# Designing an antibody against a Listeria p60 domain

A tryptophan, with its broad indole ring, sits on a loop of the NlpC/P60 domain of the probable endopeptidase p60 from Listeria grayi. The site around it mixes aromatic, polar and acidic side chains.

Target sequence: SASFSALYAEAKKHLGKPYTWGARGPSTFDCSGFTSYVFNQVGLSLSGNSATQYANSTKISESQAQPGDLVFFNYGSGIAHVGIYIGGGQMIDAQDNGVSIDNIHGNGWGQYLVGFGRV

Starting antibody Fv: VH: EVQLVESGGGLVQPGGSLRLSCAASGFTFSSFLMNWVRQAPGKGLEWVGQIWSKKVGYTTHYAESVKGRFTISRDDSKNSLYLQMNSLKTEDTAVYYCARLDNTPPYGSYWGQGTTVTVSS VL: DIVMTQTPLSLSVTPGQPASISCKSSQSLVYDGGRSPLNWVLQKPGQSPQRLIYEVSNRDSGVPDRFSGSGSGTDFTLKISRVEAEDVGVYYCMQSFLPRTFGQGTKLEIK

Predicted structure:
């Protein structure tokens, strides 16, 4: 949709920016800092850490997920990672090696996938 | 299989320089940040520094004990990680490990065998 | 720099008995999503280090389920439910904020 186009255009501006734990942008990001910053830049409200973002979102099944939904991961001790779903099984997210486009089911990610949230 | 093989260690006098190399195989080297970790004789592990991938502009970060003296670089076309050590001190004597220590998925953890640097007059 | 303090520094255990190693950080490691970048690393005699546990409690592939990690905030624990001869070595906790720092190490021996 038009709103996803704006969201993704904003997200892509940050590709390759470093990951720094606790960072909320615009220079560096952690996972929830990236999603919050990108949403806020396009006029959409999103705040809190990844667990708060999960708790405050409408839970969406994978079959119903649309580009622009948040996608969440649990490393074993609760929600620990969040990205912006961009369709086709892919997300844009801030991860160890920078803001990247990652396959949500690909090598190393799929085993931690919890679900999707709509804001 | 993931392999990391360090080389270039040796005996050097204080104030000298030495360049360590790490040859990587078995993974897409260019996609991962890489680390150097050292261990002085009979002592514990000490993180030396890291270098991010090309996507992050090859940004580096160093432990305070080596900042200004050591430089980490990489050559993705050769799948190689480097540590340039200048102004060496006796306290830099250690086994130096090349390591891939992922903090996010895929959560790989791989260490080389180490190469020994001895700084002695 | 975040200082990581391990106790005990040495541990002698009868095979088949449990072992417990404590790691304390000088600052809270809890941030976004409740994550703590706290790892446990084992260096067996004459070998390179190997990671056992990442993100407090997650075992790496191939690590036996007798190893478990727990904790939060500044206090973390590695437990071995039944120590085996192959578990001898030096155990380090490591936090991955920058700069990454290790604890002093805990030497585990079989008595």

Every structure here is modelled, and every verdict on binding is a prediction drawn from those models, not a measurement. Binder positions are labelled heavy or light and numbered sequentially along each chain. Each variant is made from, and compared with, the current lead, initially the starting antibody.

## The loops facing target P18 and W21

Q: What follows from F to Y at heavy position 32, N to D at heavy 103 and G to Y at light 33?

A: The variant scores about level with the start, which stays the lead. Neither is placed reliably on the target, so contacts explain nothing here.

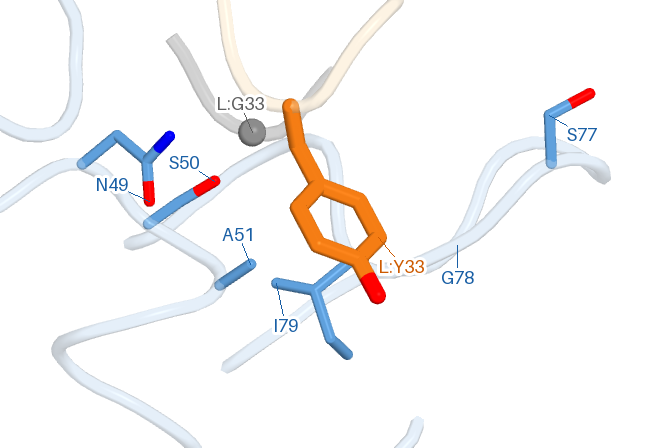
G to Y at light 33 near target N49, S50 and S77, with the old residue gray, the new orange and the target blue. Dashes in these pictures mark polar contacts in a single prediction; only those that persist from model to model count as bonds in the text.

Q: What about W to Y at heavy position 52 with F to Q at light 97?

A: Predicted affinity increases greatly, and this becomes the current lead. A definite pose emerges, with heavy Y52 against target P18 and light Q97 against target W21. Both replacements are smaller and more polar, which may let the loops settle, but their effects cannot be separated.

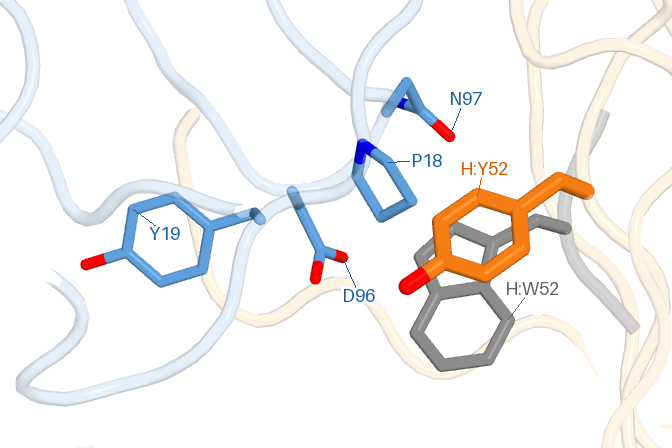
W to Y at heavy 52, with target P18, Y19, D96 and N97.

## Heavy CDR3 and its neighbours

Q: How do F to Y at heavy position 32, G to L at heavy 57 and Y to N at heavy 107 fare?

A: The variant is predicted to bind more tightly and takes the lead. The contacts do not show why. Heavy 32 still grazes target N97, heavy 57 has no lasting partner, and heavy N107 only brushes target Y75 and Y112, where the tyrosine packed.

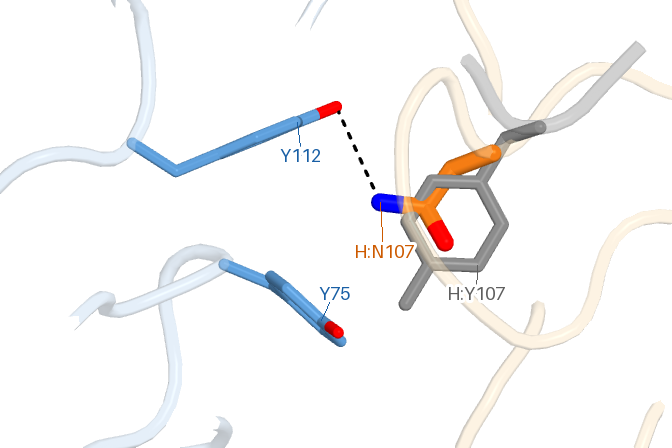
Y to N at heavy 107, beside target Y75 and Y112.

Q: What comes of N to D at heavy position 103, T to V at heavy 104 and N to Y at heavy 107?

A: Predicted affinity decreases sharply, so the lead stands. Heavy 103 trades a side-chain hydrogen bond to target D96 for a negative charge beside that acid. Valine at heavy 104 lacks the hydroxyl that bonded to the backbone of D96, while heavy Y107 rests on target Y75 again. Charge repulsion is a plausible contributor.

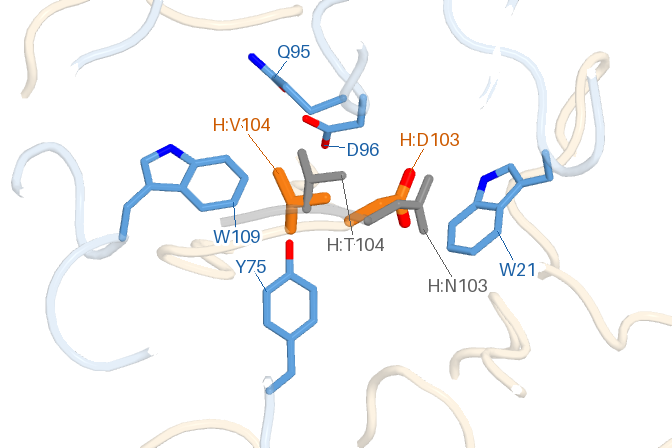
T to V at heavy 104 and N to D at heavy 103, near target Q95, D96 and W109.

## Heavy CDR2 and light CDR1

Q: Where do K to T at heavy position 55 and S to G at light 36 leave the design?

A: It scores slightly above the current lead and replaces it. Heavy 55 gives up a hydrogen bond to target S100 for glancing contacts, and light G36 just reaches target W21. Light D32 gains a hydrogen bond to target N49 and no longer sits close to the like charge of target D30, which may help.

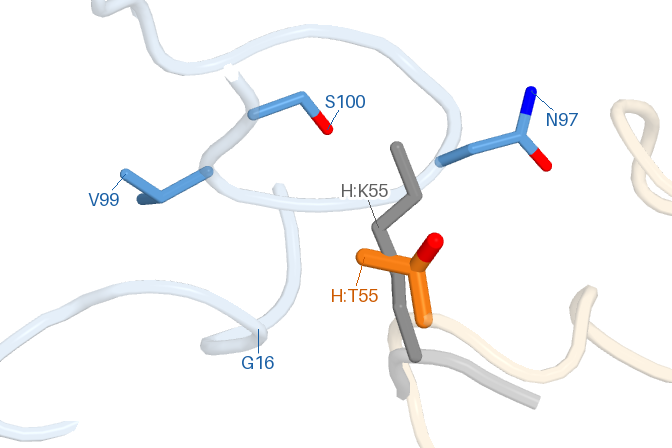
K to T at heavy 55, among target G16, N97, V99 and S100.

Q: What happens with V to Y at heavy position 56, D to F at light 32 and N to H at light 58?

A: This variant is predicted to bind far more weakly and is dropped. It has no dependable pose. In the lead, heavy V56 lies against target P18 and N97, light D32 hydrogen-bonds to target N49 and S50, and light N58 to target S77. Larger rings may not fit these spots.

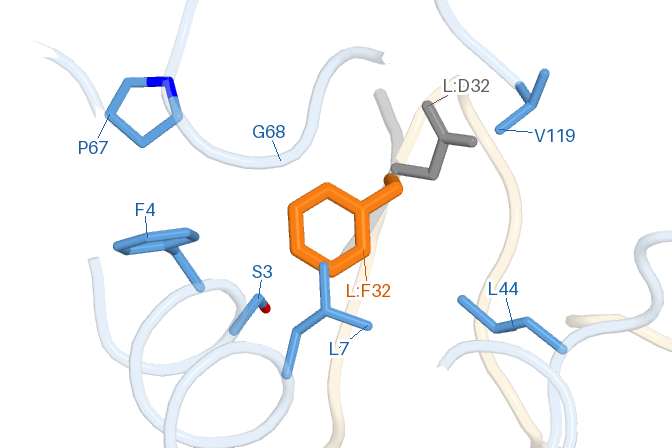
D to F at light 32, with the old binder overlaid on the new pose near target F4, L7 and L44.

## The surface around target D96

Q: What is the effect of L to R at heavy position 33 with P to G at light 37?

A: Predicted affinity probably decreases, and the lead is kept. The arginine adds a salt bridge to target D96, but light 37 loses most of its packing on target W21, and light D32 lets go of target N49. Those losses may outweigh the new charge pair.

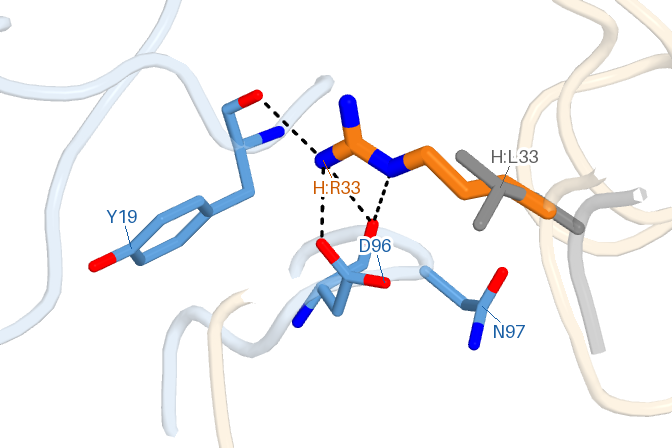
L to R at heavy 33, with target Y19, D96 and N97.

Q: And P to R at heavy position 105 with D to H at light 32?

A: The pair scores below the current lead and is set aside. Heavy P105 nestles against target Y75, W109 and Y112; arginine keeps only W109 of these, though it bonds to the backbone of target N107. Light 32 leaves target N49 and S50 for G22, R24 and D30. A compact proline plausibly suits the aromatic patch better than a long, charged chain.

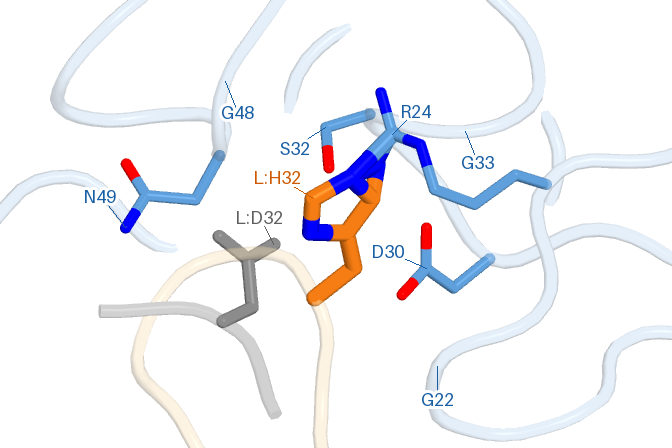
D to H at light 32, with the old binder overlaid on the new pose near target G22, R24 and D30.

Q: How does the design respond to S to D at heavy position 31, D to Y at heavy 102 and N to S at heavy 103?

A: Predicted affinity increases slightly, and all three changes carry forward. Heavy 31 keeps its backbone hydrogen bond to target N97. Heavy 102 now packs against target D96 instead of presenting a like charge, while heavy 103 loses its hydrogen bonds there. Relief from repulsion may narrowly repay that loss.

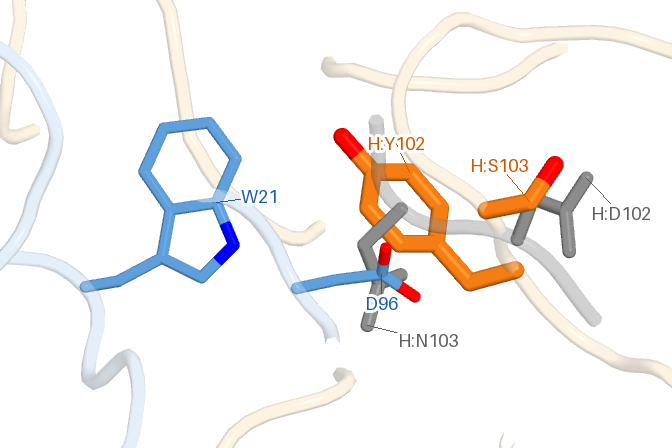
N to S at heavy 103 and D to Y at heavy 102, beside target W21 and D96.

Q: What do T to V at heavy position 104 and G to S at light 36 do?

A: Predicted affinity is essentially unchanged, and so is the lead. Valine adds packing on target Y19, W21 and H81, but heavy P105 and P106 lose contacts with target Y112, and light 36 slips away from W21. Gains and losses appear to cancel.

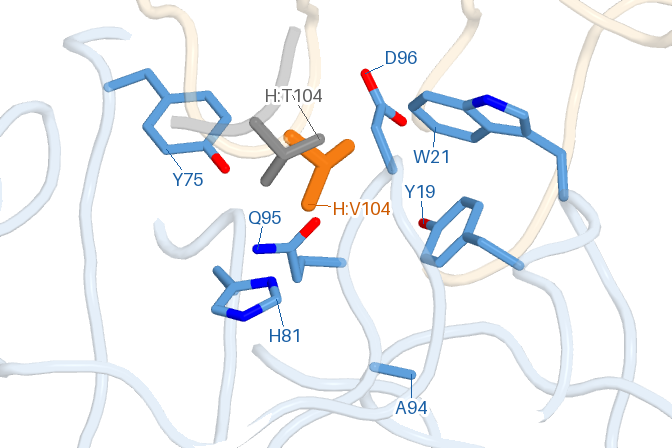
T to V at heavy 104, among target Y19, W21, H81 and D96.

## The edges at target N97 and W21

Q: What results from Y to T at heavy position 32, L to T at heavy 33 and T to N at heavy 55?

A: The variant is predicted to bind more tightly and becomes the current lead. Heavy 32 and 33 touch the target less, but heavy N55 hydrogen-bonds to the backbone of target N97 and V99, which threonine only skimmed. The amide's longer reach is a likely explanation, though it is not tested alone.

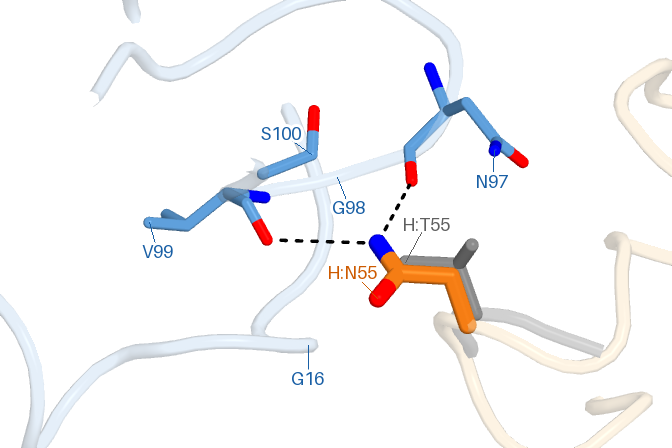
T to N at heavy 55, with target G16, N97, V99 and S100.

Q: How about P to R at light position 37 with Q to W at light 97?

A: This scores far below the current lead and is discarded. Arginine exchanges packing on target W21 for a salt bridge with target D96. Tryptophan covers target Y19, T20 and W21 but loses glutamine's bond to the W21 backbone. The pose shifts and heavy N55 loses its bonds to target N97 and V99, suggesting that bulk here disturbs the wider interface.

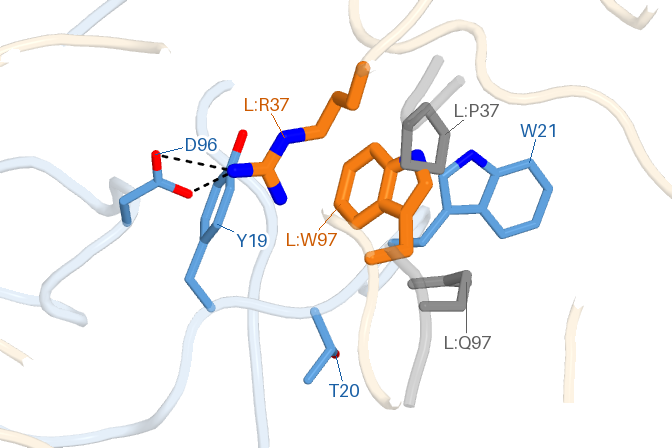
Q to W at light 97 and P to R at light 37, near target Y19, W21 and D96.

Q: What if S to T at heavy position 53 and V to W at heavy 56 accompany Q to W at light 97?

A: Predicted affinity decreases steeply, and the lead holds. No reliable pose remains. In the lead, heavy S53 hydrogen-bonds to target N97, heavy V56 meets target P18 and light Q97 holds target W21. Every replacement is larger, so crowding is a reasonable guess.

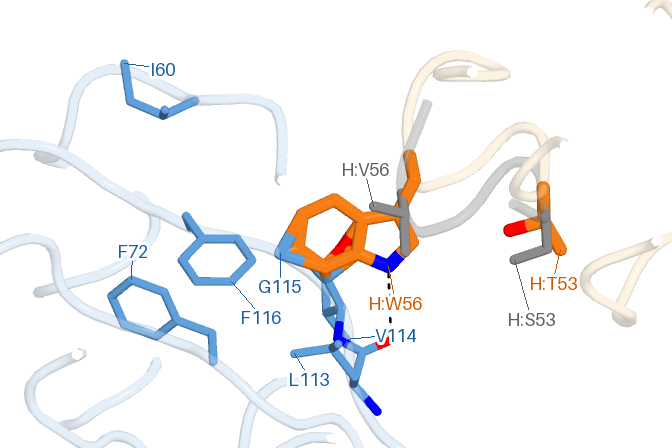
V to W at heavy 56 and S to T at heavy 53, with the old binder overlaid on the new pose near target I60, F72 and F116.

Q: Where do N to T at heavy position 55, G to Y at light 33 and G to S at light 36 land?

A: The variant is predicted to bind much more weakly and is not kept. Light Y33 gains contact with target G48 and N49, while light 36 loses its faint touch on target W21. Heavy T55 rests on target S100 without asparagine's bonds to the target backbone, which again suggests that they matter.

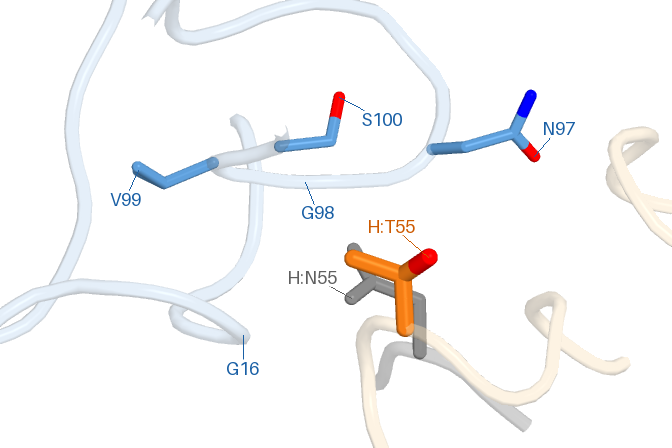
N to T at heavy 55, beside target N97, V99 and S100.

## The stretch from target Q95 to N97

Q: What follows from D to N at heavy position 31, Y to D at heavy 102 and S to N at heavy 103?

A: Predicted affinity decreases, leaving the lead in place. Heavy 31 loses its backbone bond to target N97. Heavy D102 bonds to N97 and heavy N103 to target D96, but an acid again sits next to D96. Repulsion may contribute, as may the lost packing of heavy T104 on target D96 and W109.

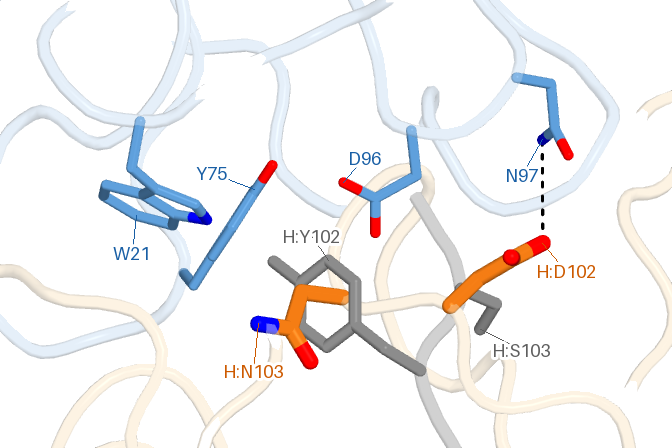
Y to D at heavy 102 and S to N at heavy 103, near target W21, D96 and N97.

Q: How do Y to N at heavy position 52, T to Q at heavy 104 and R to F at light 35 fare?

A: Together they score far below the current lead, which is retained. Heavy 52 loses its slight contacts, and heavy Q104 reaches target H81 but leaves target W109. Light R35 lies on target W21 and hydrogen-bonds to the backbone of target A80; phenylalanine does neither, packing along target S77 to A80 instead. Any of these could be responsible.

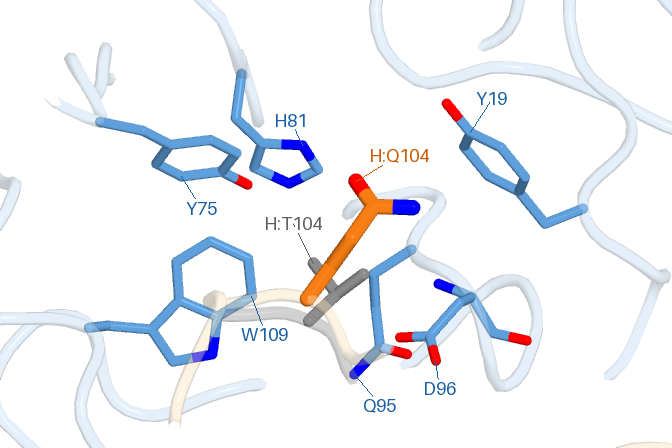
T to Q at heavy 104, among target Y19, H81, Q95, D96 and W109.

## The whole interface

The best design is the lead that introduces heavy T32, T33 and N55. It also carries heavy D31, Y52, L57, Y102, S103 and N107, with light G36 and Q97, and is predicted to bind far more tightly than the start.

Final sequence: VH: EVQLVESGGGLVQPGGSLRLSCAASGFTFSDTTMNWVRQAPGKGLEWVGQIYSKNVLYTTHYAESVKGRFTISRDDSKNSLYLQMNSLKTEDTAVYYCARLYSTPPNGSYWGQGTTVTVSS VL: DIVMTQTPLSLSVTPGQPASISCKSSQSLVYDGGRGPLNWVLQKPGQSPQRLIYEVSNRDSGVPDRFSGSGSGTDFTLKISRVEAEDVGVYYCMQSQLPRTFGQGTKLEIK

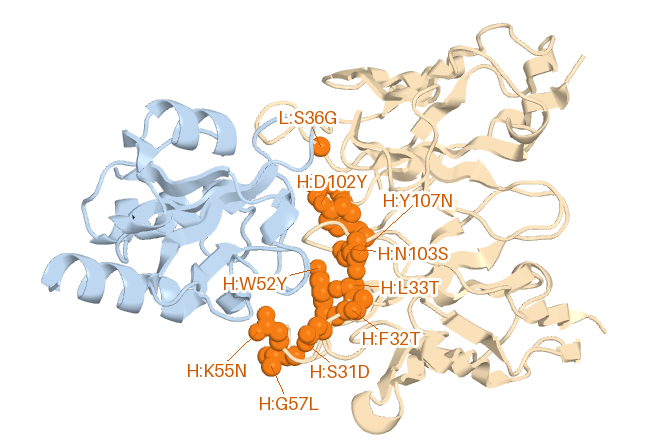
The final complex, with the target pale blue, the binder pale orange and side chains that differ from the start as orange spheres.

Because the changes come in groups, preferences at single positions are inferences. Around target W21, the predictions favor packing from light Y31, R35, P37, E55 and Q97, with the arginine and glutamine also bonding to the target backbone. Short polar side chains at light 32 and 58 suit target S50 and S77.

On the heavy chain, they favor neutral residues facing target D96: tyrosine at 102 and a small branched side chain at 104. Prolines at heavy 105 and 106 fit the aromatic patch of target Y75, W109 and Y112. Heavy S53, N55 and the backbone of heavy 31 supply hydrogen bonds around target N97, while compact heavy V56 meets target P18.

The predictions argue against acids beside target D96 and against large rings at heavy 56, light 32 or light 97. They also discourage trading the existing packing on target W21 for a salt bridge to D96.